# A strand-pairing minibinder against a fibronectin type III domain

One tryptophan stands out at this site. It sits in a loop of a fibronectin type III domain-containing protein from Blautia, close to tyrosine and arginine side chains, and the sequence shown may be one domain of that protein.

Target sequence: MRQTSANIYFAYDKEAKSLYGTRKNSILYMTQETYSADDLTAKPAKTSITGISNRTAGKLVITWKKAKSADGYEIYRRAGTTNPYVRAAVIKSGSTTKYTNAKLKKGHTYYYRIRSYRYDENGRKIYSGWSTVKKQKVK

The tryptophan is W130, near Y76 and R113. Alongside runs a target strand, I27 to Y35, which the 80-residue binder pairs with through its own first strand.

Starting binder: MEKLYNKFTFHYESKTPLTEEQKEKIQKLVAEQMKKLPAFKGADVSIDFSNNLKIEIPPEANPDALKAAMELGEELLKIL

Here is the predicted structure of the unmutated complex.
């Protein structure tokens, strides 16, 4: 991965006058990476969602294909079509292919996508591309 | 033909967890800015609240992307 990373800080705590010296002991910063698909080392295989079932009220069970070379998966979800995807779960085993998303609101449609990941030799996650999106209305 | 991407990752680090109100406002802000800022058009946004906040936005590389990212950061600061 070709990269240039420079931290850009948005700190606003005037009283502390330090990198981490907000009144909340907090800081907001941004990093930037420039890359292309060809800069990536071996990625795990992309996965696909094989099913979403709603056998229990407020719960969706998502199943997916095992991804070759994956150490795990990240499941992202949004409610409706206007909200951004938010991470719903991290699955820390490449052989696990099922997840239950609970406490969902009846009548709402949830959209899911999954990416697989592996660790490189430095312990950094290398991600696959996203699965196709699947949706399910909750009973 | 090789496409380049400029992935911007926002990190919020705090000892105090985000409130549910802050999480809702952040999601709405991100949705609005992804629609409003042309430099972000078509980019997949991902939000992770598990370690305070991490937002990933990987648009195709373009000359306006950094300015758009700076604008989003300033708006995020107002919520945080």
């Amino acid at each position: 991965m070709r990269q240039t990373s420079a931290n850009i800080y948005f700190a606003y705590d005037k009283e502390a006058k330090s990198l981490y010296g907000t009144r909340k002991n907090s800081i907001l910063y941004m990093t930037q990476e420039t890359y292309s698909a060809d800069d990536l080392t071996a990625k795990p295989a992309k996965t696909s969602i094989t099913g979403i079932s709603n056998r229990t009220a407020g719960k969706l069970v998502i199943t997916w294909k095992k991804a070759k070379s994956a150490d795990g998966y990240e499941i992202y979800r949004r409610a409706g079509t206007t909200n951004p995807y938010v991470r719903a779960a991290v699955i820390k085993s490449g052989s696990t292919t099922k997840y239950t998303n609970a406490k969902l609101k009846k009548g709402h449609t949830y959209y899911y996508r999954i990416r697989s990941y592996r660790y490189d030799e430095n312990g950094r996650k290398i991600y696959s591309g996203w699965s196709t999106v699947k949706k399910q209305k909750v009973k | 033909m090789e496409k380049l991407y400029n992935k911007f990752t926002f990190h919020y680090e705090s000892k105090t967890p985000l409130t549910e109100e802050q999480k809702e406002k952040i999601q709405k802000l991100v949705a609005e800015q992804m629609k409003k800022l042309p430099a972000f058009k078509g980019a997949d946004v991902s939000i992770d609240f598990s370690n305070n906040l991490k937002i990933e936005i990987p648009p195709e590389a373009n000359p306006d992307a950094l300015k758009a990212a700076m604008e989003l950061g300033e708006e995020l600061l107002k919520i945080l």

Every structure here is computed, and so is every verdict of better, worse or unchanged; nothing was measured.

## Strand 1 and its neighbors

What happens when F becomes M at position 8 in strand 1, together with L to K at position 76 in helix 2? The modelled interface deteriorates greatly, and the start remains the working design. The binder's F8 rests against the target's M30 and Q32, while L76 only grazes L28. The altered binder settles into no dependable arrangement, so its contacts can't be compared. Lysine's charge near greasy L28 may be a poor fit, but the pair can't be separated.

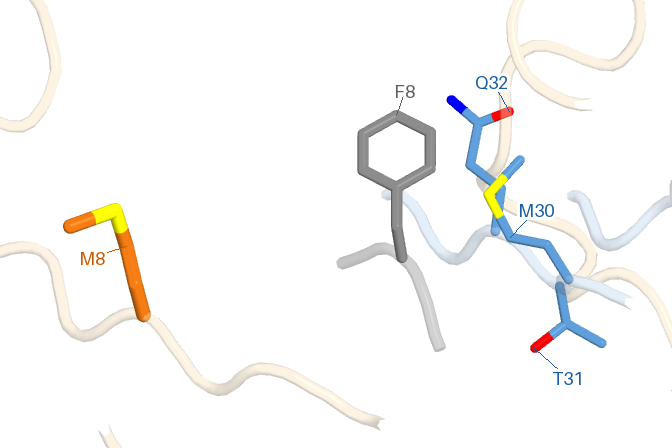
F to M at position 8, with the old side chain gray, the new one orange and the target's M30, T31 and Q32 blue, the variant laid onto the earlier design's pose. These views use one predicted model apiece and draw its polar contacts as dashes; the text goes by what most predictions agree on, which may be fewer bonds.

And if K becomes N at position 15, in a loop, while P becomes E at position 58 in strand 3? This is a better predicted binder, and both replacements are carried forward. K15 lightly touched the target's K24 and N25; N15 touches only N25. E58 gains a hydrogen bond to Y35, which P58 merely brushed. Elsewhere, K7 loses its salt bridge with E33. Removing a positive charge from beside K24 probably helps, though the round doesn't show which replacement matters.

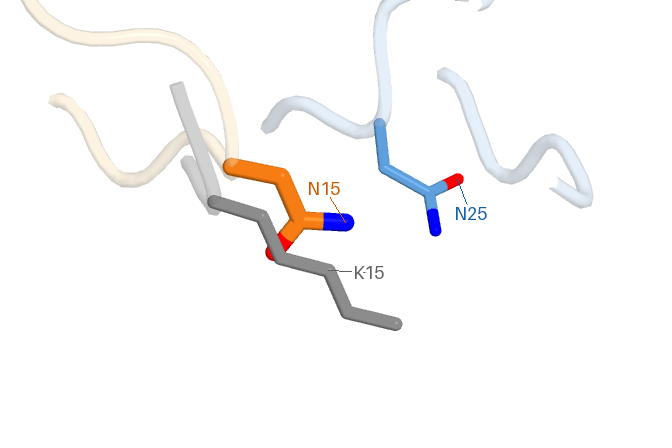
K to N at position 15, with the target's N25.

## Strand 2 beside the tryptophan

Does S to I at position 46, in strand 2, suit the neighborhood of W130? The predicted effect is positive, and I46 joins the working design. S46 lay against the target's Y76; I46 keeps that contact and adds W130. The backbone of V45 gives up a hydrogen bond to R113 in the process. A larger, greasy side chain likely suits these two aromatic residues better than a small polar one.

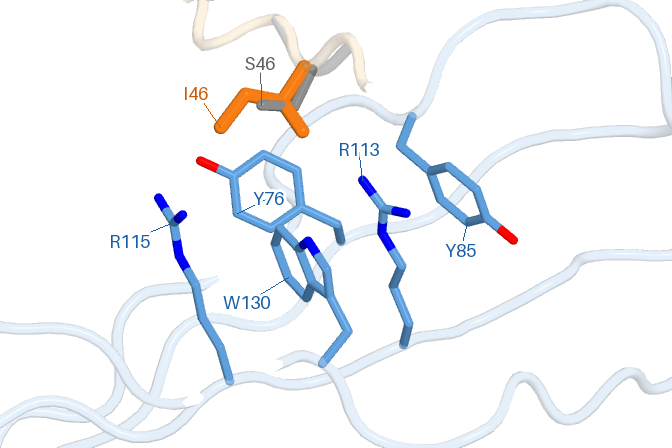
S to I at position 46, with the target's Y76, Y85, R113, R115 and W130.

## Strand 1 against its partner, and the helices behind

Can the charge at position 13, in strand 1, be reversed from E to K? The prediction hardly moves, and the working design stays. K13 keeps the backbone pairing with the target's I27 but loses E13's hydrogen bond and side-chain contact with Y29. Meanwhile the binder's F10 and L77 both reach the target's F10, and M70 reaches I8. Those gains may offset the loss.

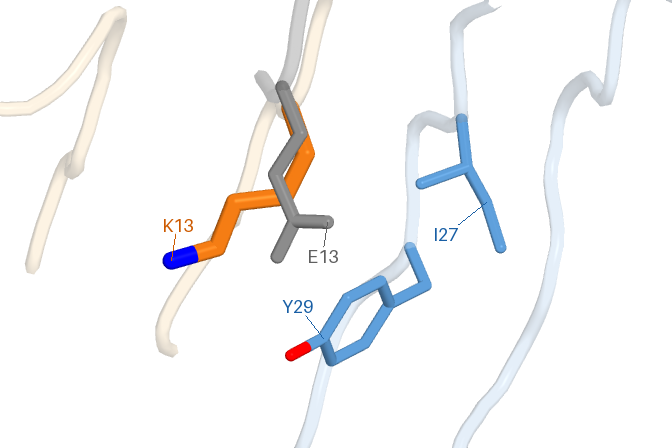
E to K at position 13, with the target's I27 and Y29.

What does H offer in place of K at position 7, in strand 1? It makes a poorer predicted binder, so K7 is retained. The backbone pairing with the target's E33 and the contact with Y35 both survive, and H7 finds a hydrogen bond to R2. What disappears is the side-chain contact with E33. Lysine's full positive charge probably suits that glutamate better than histidine, which is mostly neutral.

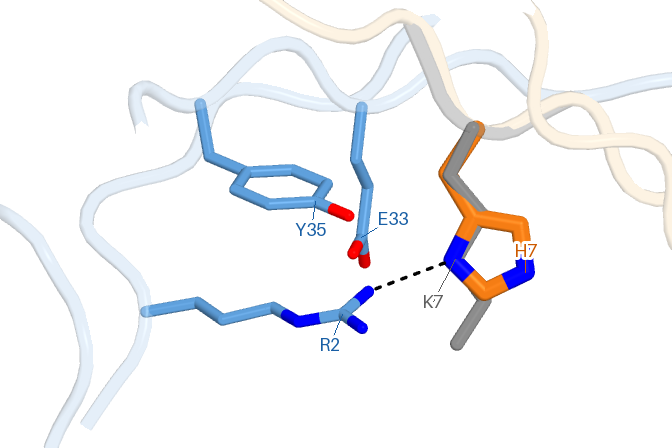
K to H at position 7, with the target's R2, E33 and Y35.

How does the complex respond to H to F at position 11 in strand 1, combined with A to L at position 31 in helix 1? Badly: the predicted effect is strongly negative, and the working design is unchanged. H11 pairs with Y29 through its backbone, lies against it and hydrogen-bonds to T31, while A31 lightly touches T82 and P84. The variant yields no pose that can be trusted, so the contacts can't explain the drop or assign it to either replacement.

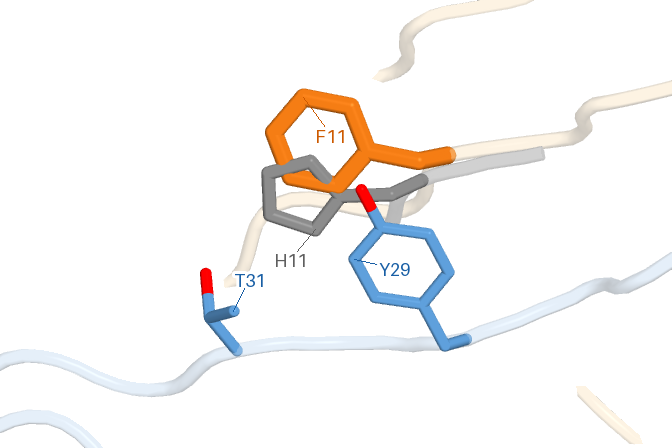
H to F at position 11, with the target's Y29 and T31.

Will helix 2 accept A to P at position 69 along with I to V at position 79? Apparently so, with no real change predicted, and neither is adopted. P69 still touches the target's M30, as A69 did. V79 loses only a faint contact with K14. N6 gains a hydrogen bond to Q32, and the binder's F10 meets the target's F10, yet these additions bring no predicted advantage.

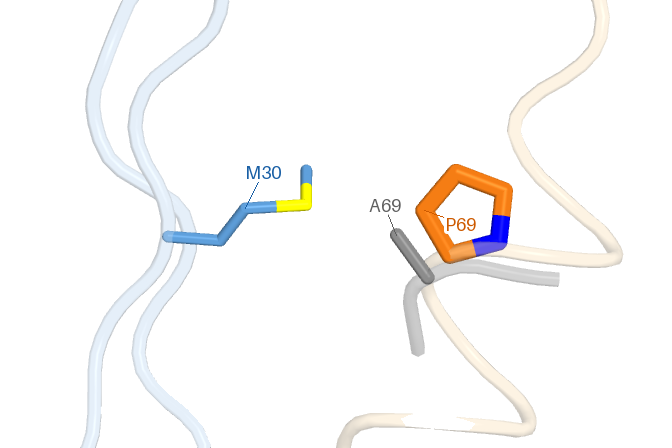
A to P at position 69, with the target's M30.

## Strand 2 and the loop that follows

What if I becomes D at position 46, with T to I at position 9 in strand 1? The modelled interface deteriorates sharply, and I46 and T9 stay. D46 still touches Y76 but loses W130. I9 keeps the backbone pairing with T31, while E13 loses its contact with Y29. A charged aspartate is probably a poor match for the aromatic pair, though T9I may share the blame.

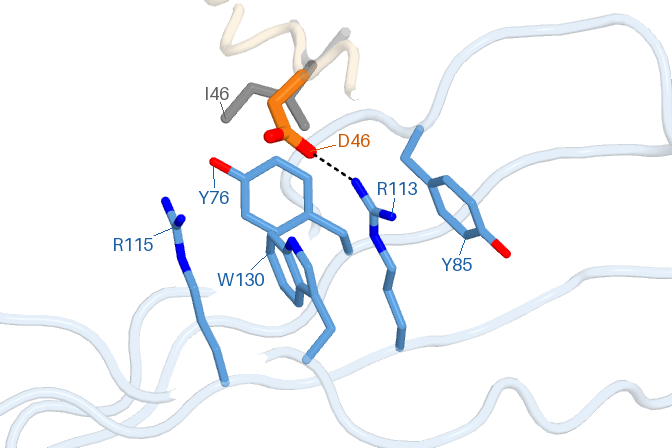
I to D at position 46, with the target's Y76, Y85, R113, R115 and W130.

Is there room for F instead of I at position 47, in strand 2, when M also becomes A at position 1? The result is a far poorer predicted binder, and the working design holds. I47 touches P84 and pairs through its backbone with Y85 and R87; F47 loses the link to Y85. Nearby, Q27 and F49 lose V86, and V30 loses P84. The extra bulk may disturb these neighbors, since M1 had only a slight contact with D38 to lose.

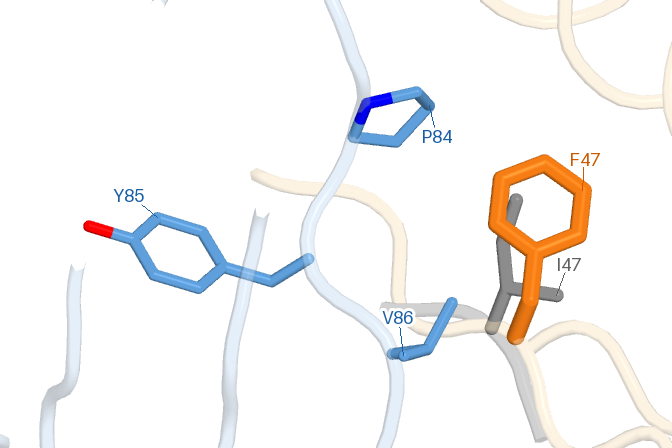
I to F at position 47, with the target's P84, Y85 and V86.

How do Y to M at position 5 in strand 1 and D to L at position 48 in strand 2 fare together? The predicted effect is heavily negative, and both are dropped. M5 keeps the backbone pairing and contact with Y35, and adds A37. L48 still lies against R87 but has lost the salt bridge that D48 made. Losing a negative charge opposite an arginine is a likely cause, although the two replacements arrive together.

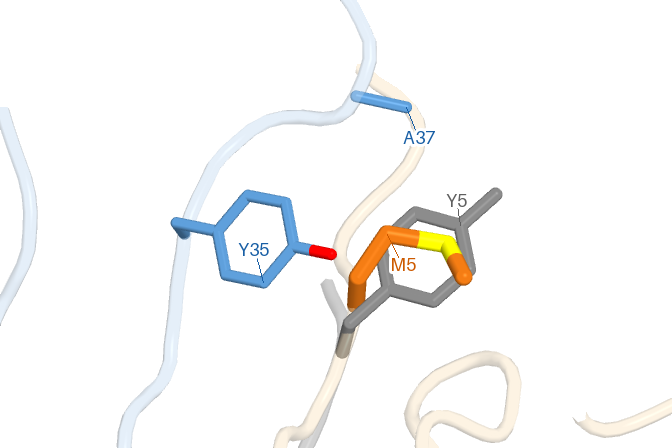
Y to M at position 5, with the target's Y35 and A37.

Can I stand in for F at position 49, in the loop after strand 2? Not by this prediction: the modelled interface becomes much worse, and F49 remains. F49 lies against V86, whereas I49 has no lasting contact with the target. V30 and I47 also come away from P84. Here a single replacement carries the whole effect, and isoleucine's smaller, non-aromatic side chain probably fills the spot less well.

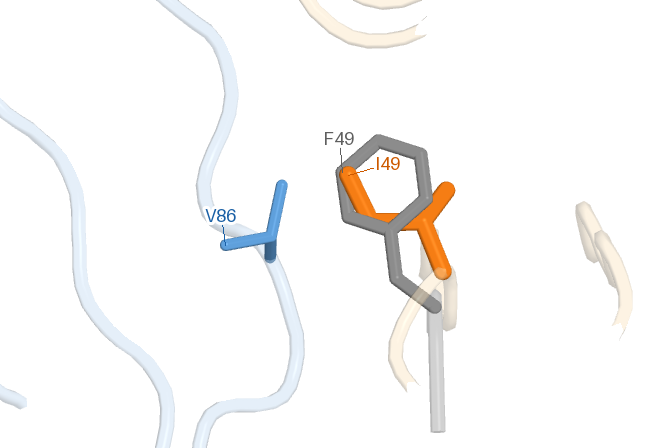
F to I at position 49, with the target's V86.

Does L do any better at position 49, paired with S to K at position 14 in the loop after strand 1? This too is a much poorer predicted binder, and the working design stands. L49, like I49, loses V86. K14 trades S14's contacts with S26 for one with I27, while Y12 comes away from S26 and L28. The loss of the aromatic ring at 49 fits the previous round, but K14 may add to the damage.

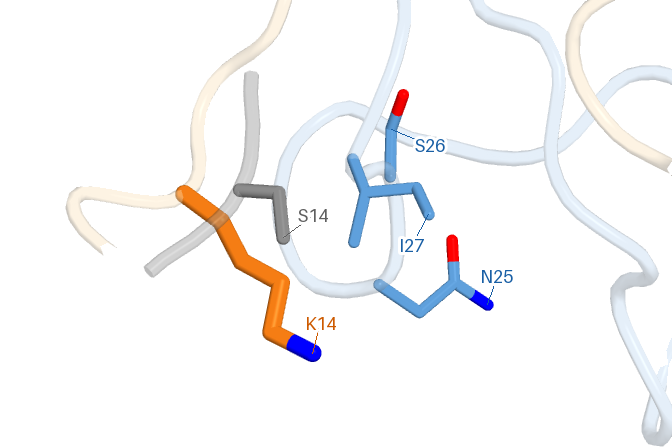
S to K at position 14, with the target's N25, S26 and I27.

## The middle of strand 1 and helix 2

What does H to Y do at position 11 when nothing else changes? The prediction stays about level, and H11 is kept. Y11 retains the backbone pairing and side-chain contact with Y29 but loses the hydrogen bond to T31. The binder's F10 gains the target's F10, and L77 gains A11. That T31 bond therefore seems dispensable, at least when a tyrosine takes histidine's place.

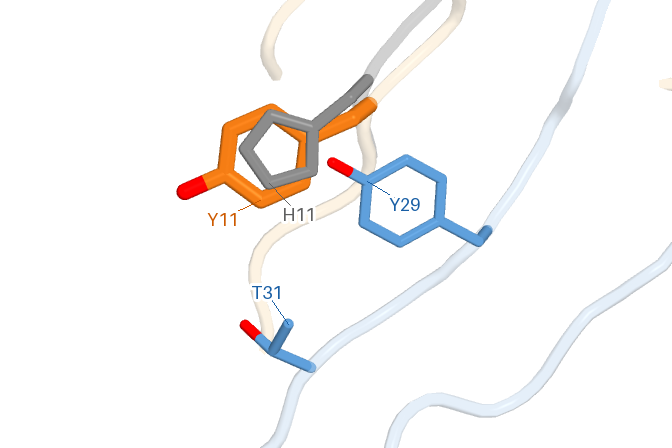
H to Y at position 11, with the target's Y29 and T31.

Is I more useful than M at position 70, in helix 2? The two come out about equal in the prediction, so M70 remains. M70 has no lasting contact in the working design, while I70 rests against the target's I8. E74 and the binder's F10 also reach the target's F10. Against that, E13 loses its contact with Y29 and S14 its hydrogen bond to S26, which may cancel the gain.

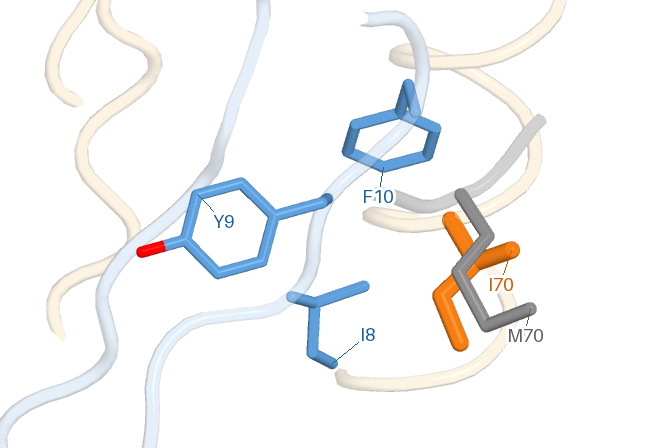
M to I at position 70, with the target's I8, Y9 and F10.

## Both strands together

Could E at position 46 use the nearby arginine, if N also becomes Q at position 6 in strand 1? The modelled interface deteriorates severely, and the working design persists. E46 keeps Y76 and W130, and even gains a salt bridge with R113 and a hydrogen bond to W130. Q6 swaps N6's hydrogen bond to T34 for one to Q32. The listed contacts don't explain the fall; a charge among aromatic rings may cost more than it returns.

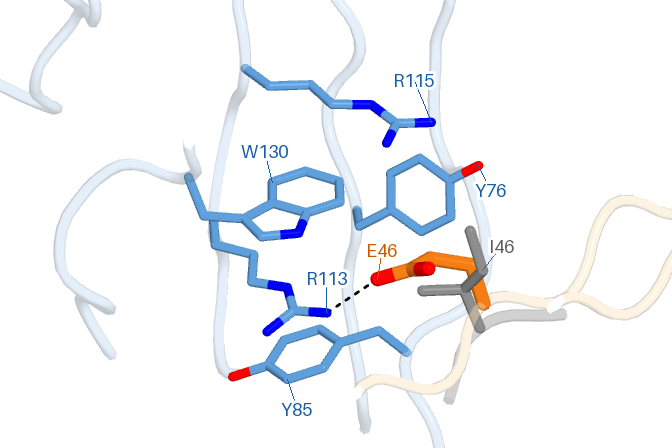
I to E at position 46, with the target's Y76, Y85, R113, R115 and W130.

What follows from F to I at position 10 in strand 1 with L to P at position 76 in helix 2? A far poorer predicted binder, and neither is carried forward. The binder's F10 lies against M30, and L76 only skims L28. No reliable arrangement emerges for the variant. Isoleucine offers less surface than phenylalanine, but a proline within a helix could be just as harmful.

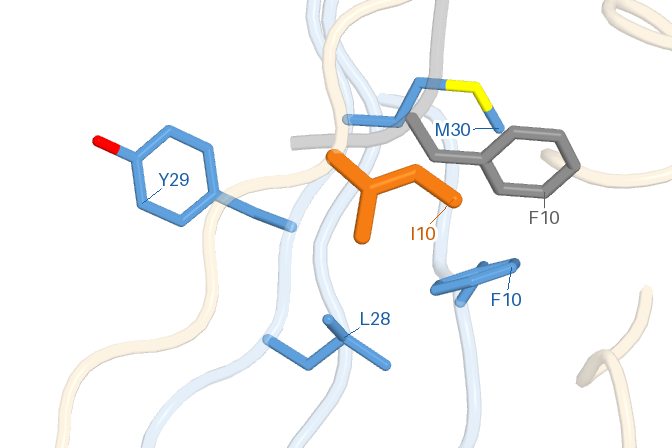
F to I at position 10, with the target's F10, L28, Y29 and M30.

Does the slimmer V serve at position 47, alongside E to F at position 2 in the opening loop? The predicted effect is strongly negative, and the working design is untouched. V47 keeps every contact of I47: P84, and the backbone pairing with Y85 and R87. F2 even gains S36 and D38, where E2 had only a slight touch on D38. The contacts leave this large drop unexplained.

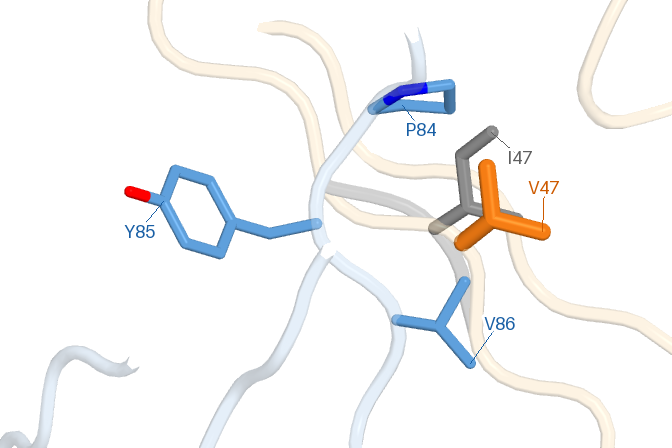
I to V at position 47, with the target's P84, Y85 and V86.

And what of Y to E at position 5 with F to M at position 8, both in strand 1? The modelled interface improves, and both replacements are carried forward. E5 keeps the backbone pairing and contact with Y35 and adds A37. M8 holds M30 and Q32 just as F8 did. N6 shifts its hydrogen bond from T34 to Q32, and H11 gains contact with T31. Methionine is flexible and greasy enough to replace phenylalanine against M30, but which replacement brings the gain is unresolved.

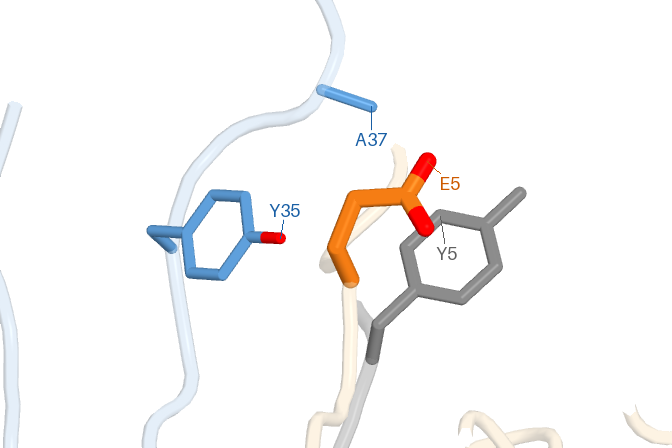
Y to E at position 5, with the target's Y35 and A37.

The last working design is the best overall, and by a large predicted margin over the start. It carries E5, M8, N15, I46 and E58.

Final binder: MEKLENKMTFHYESNTPLTEEQKEKIQKLVAEQMKKLPAFKGADVIIDFSNNLKIEIEPEANPDALKAAMELGEELLKIL

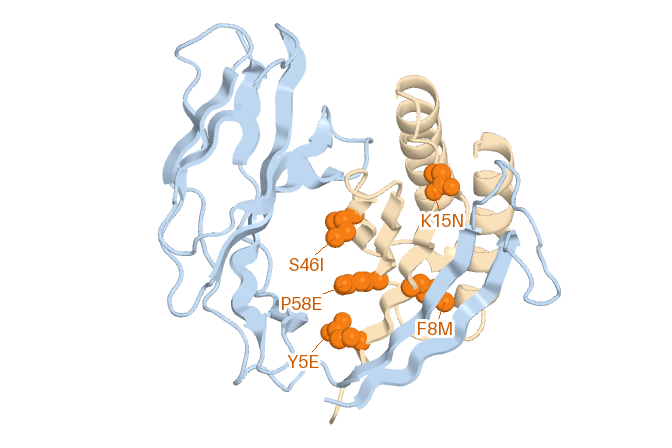
The whole final complex, with the target pale blue, the binder pale orange and the side chains that differ from the start as orange spheres.

## What this target wants from a binder

The predictions favor a first strand that pairs, backbone to backbone, with the target's I27 to Y35. Along it, position 7 wants a lysine facing E33. Position 8 can take methionine or phenylalanine against M30, and position 11 tolerates histidine or tyrosine beside Y29. Position 13 accepts either charge. Position 5 accepts glutamate in the final design, though its own share of the gain is unknown.

In strand 2, position 46 wants a greasy side chain beside Y76 and W130. Both acidic versions fare badly, even the one that reaches R113, though each came with a second replacement. Position 47 is best left as isoleucine, with the same caution, and an aspartate at 48 appears valuable opposite R87. Phenylalanine at 49 is the clearest requirement: isoleucine alone in its place is costly, and leucine fails in company.

Helix 2 is more forgiving at positions 69 and 70. Position 76 is best kept as leucine, since both rounds that change it end badly, though never on its own account alone. Above all, a longer list of contacts doesn't guarantee a better predicted binder.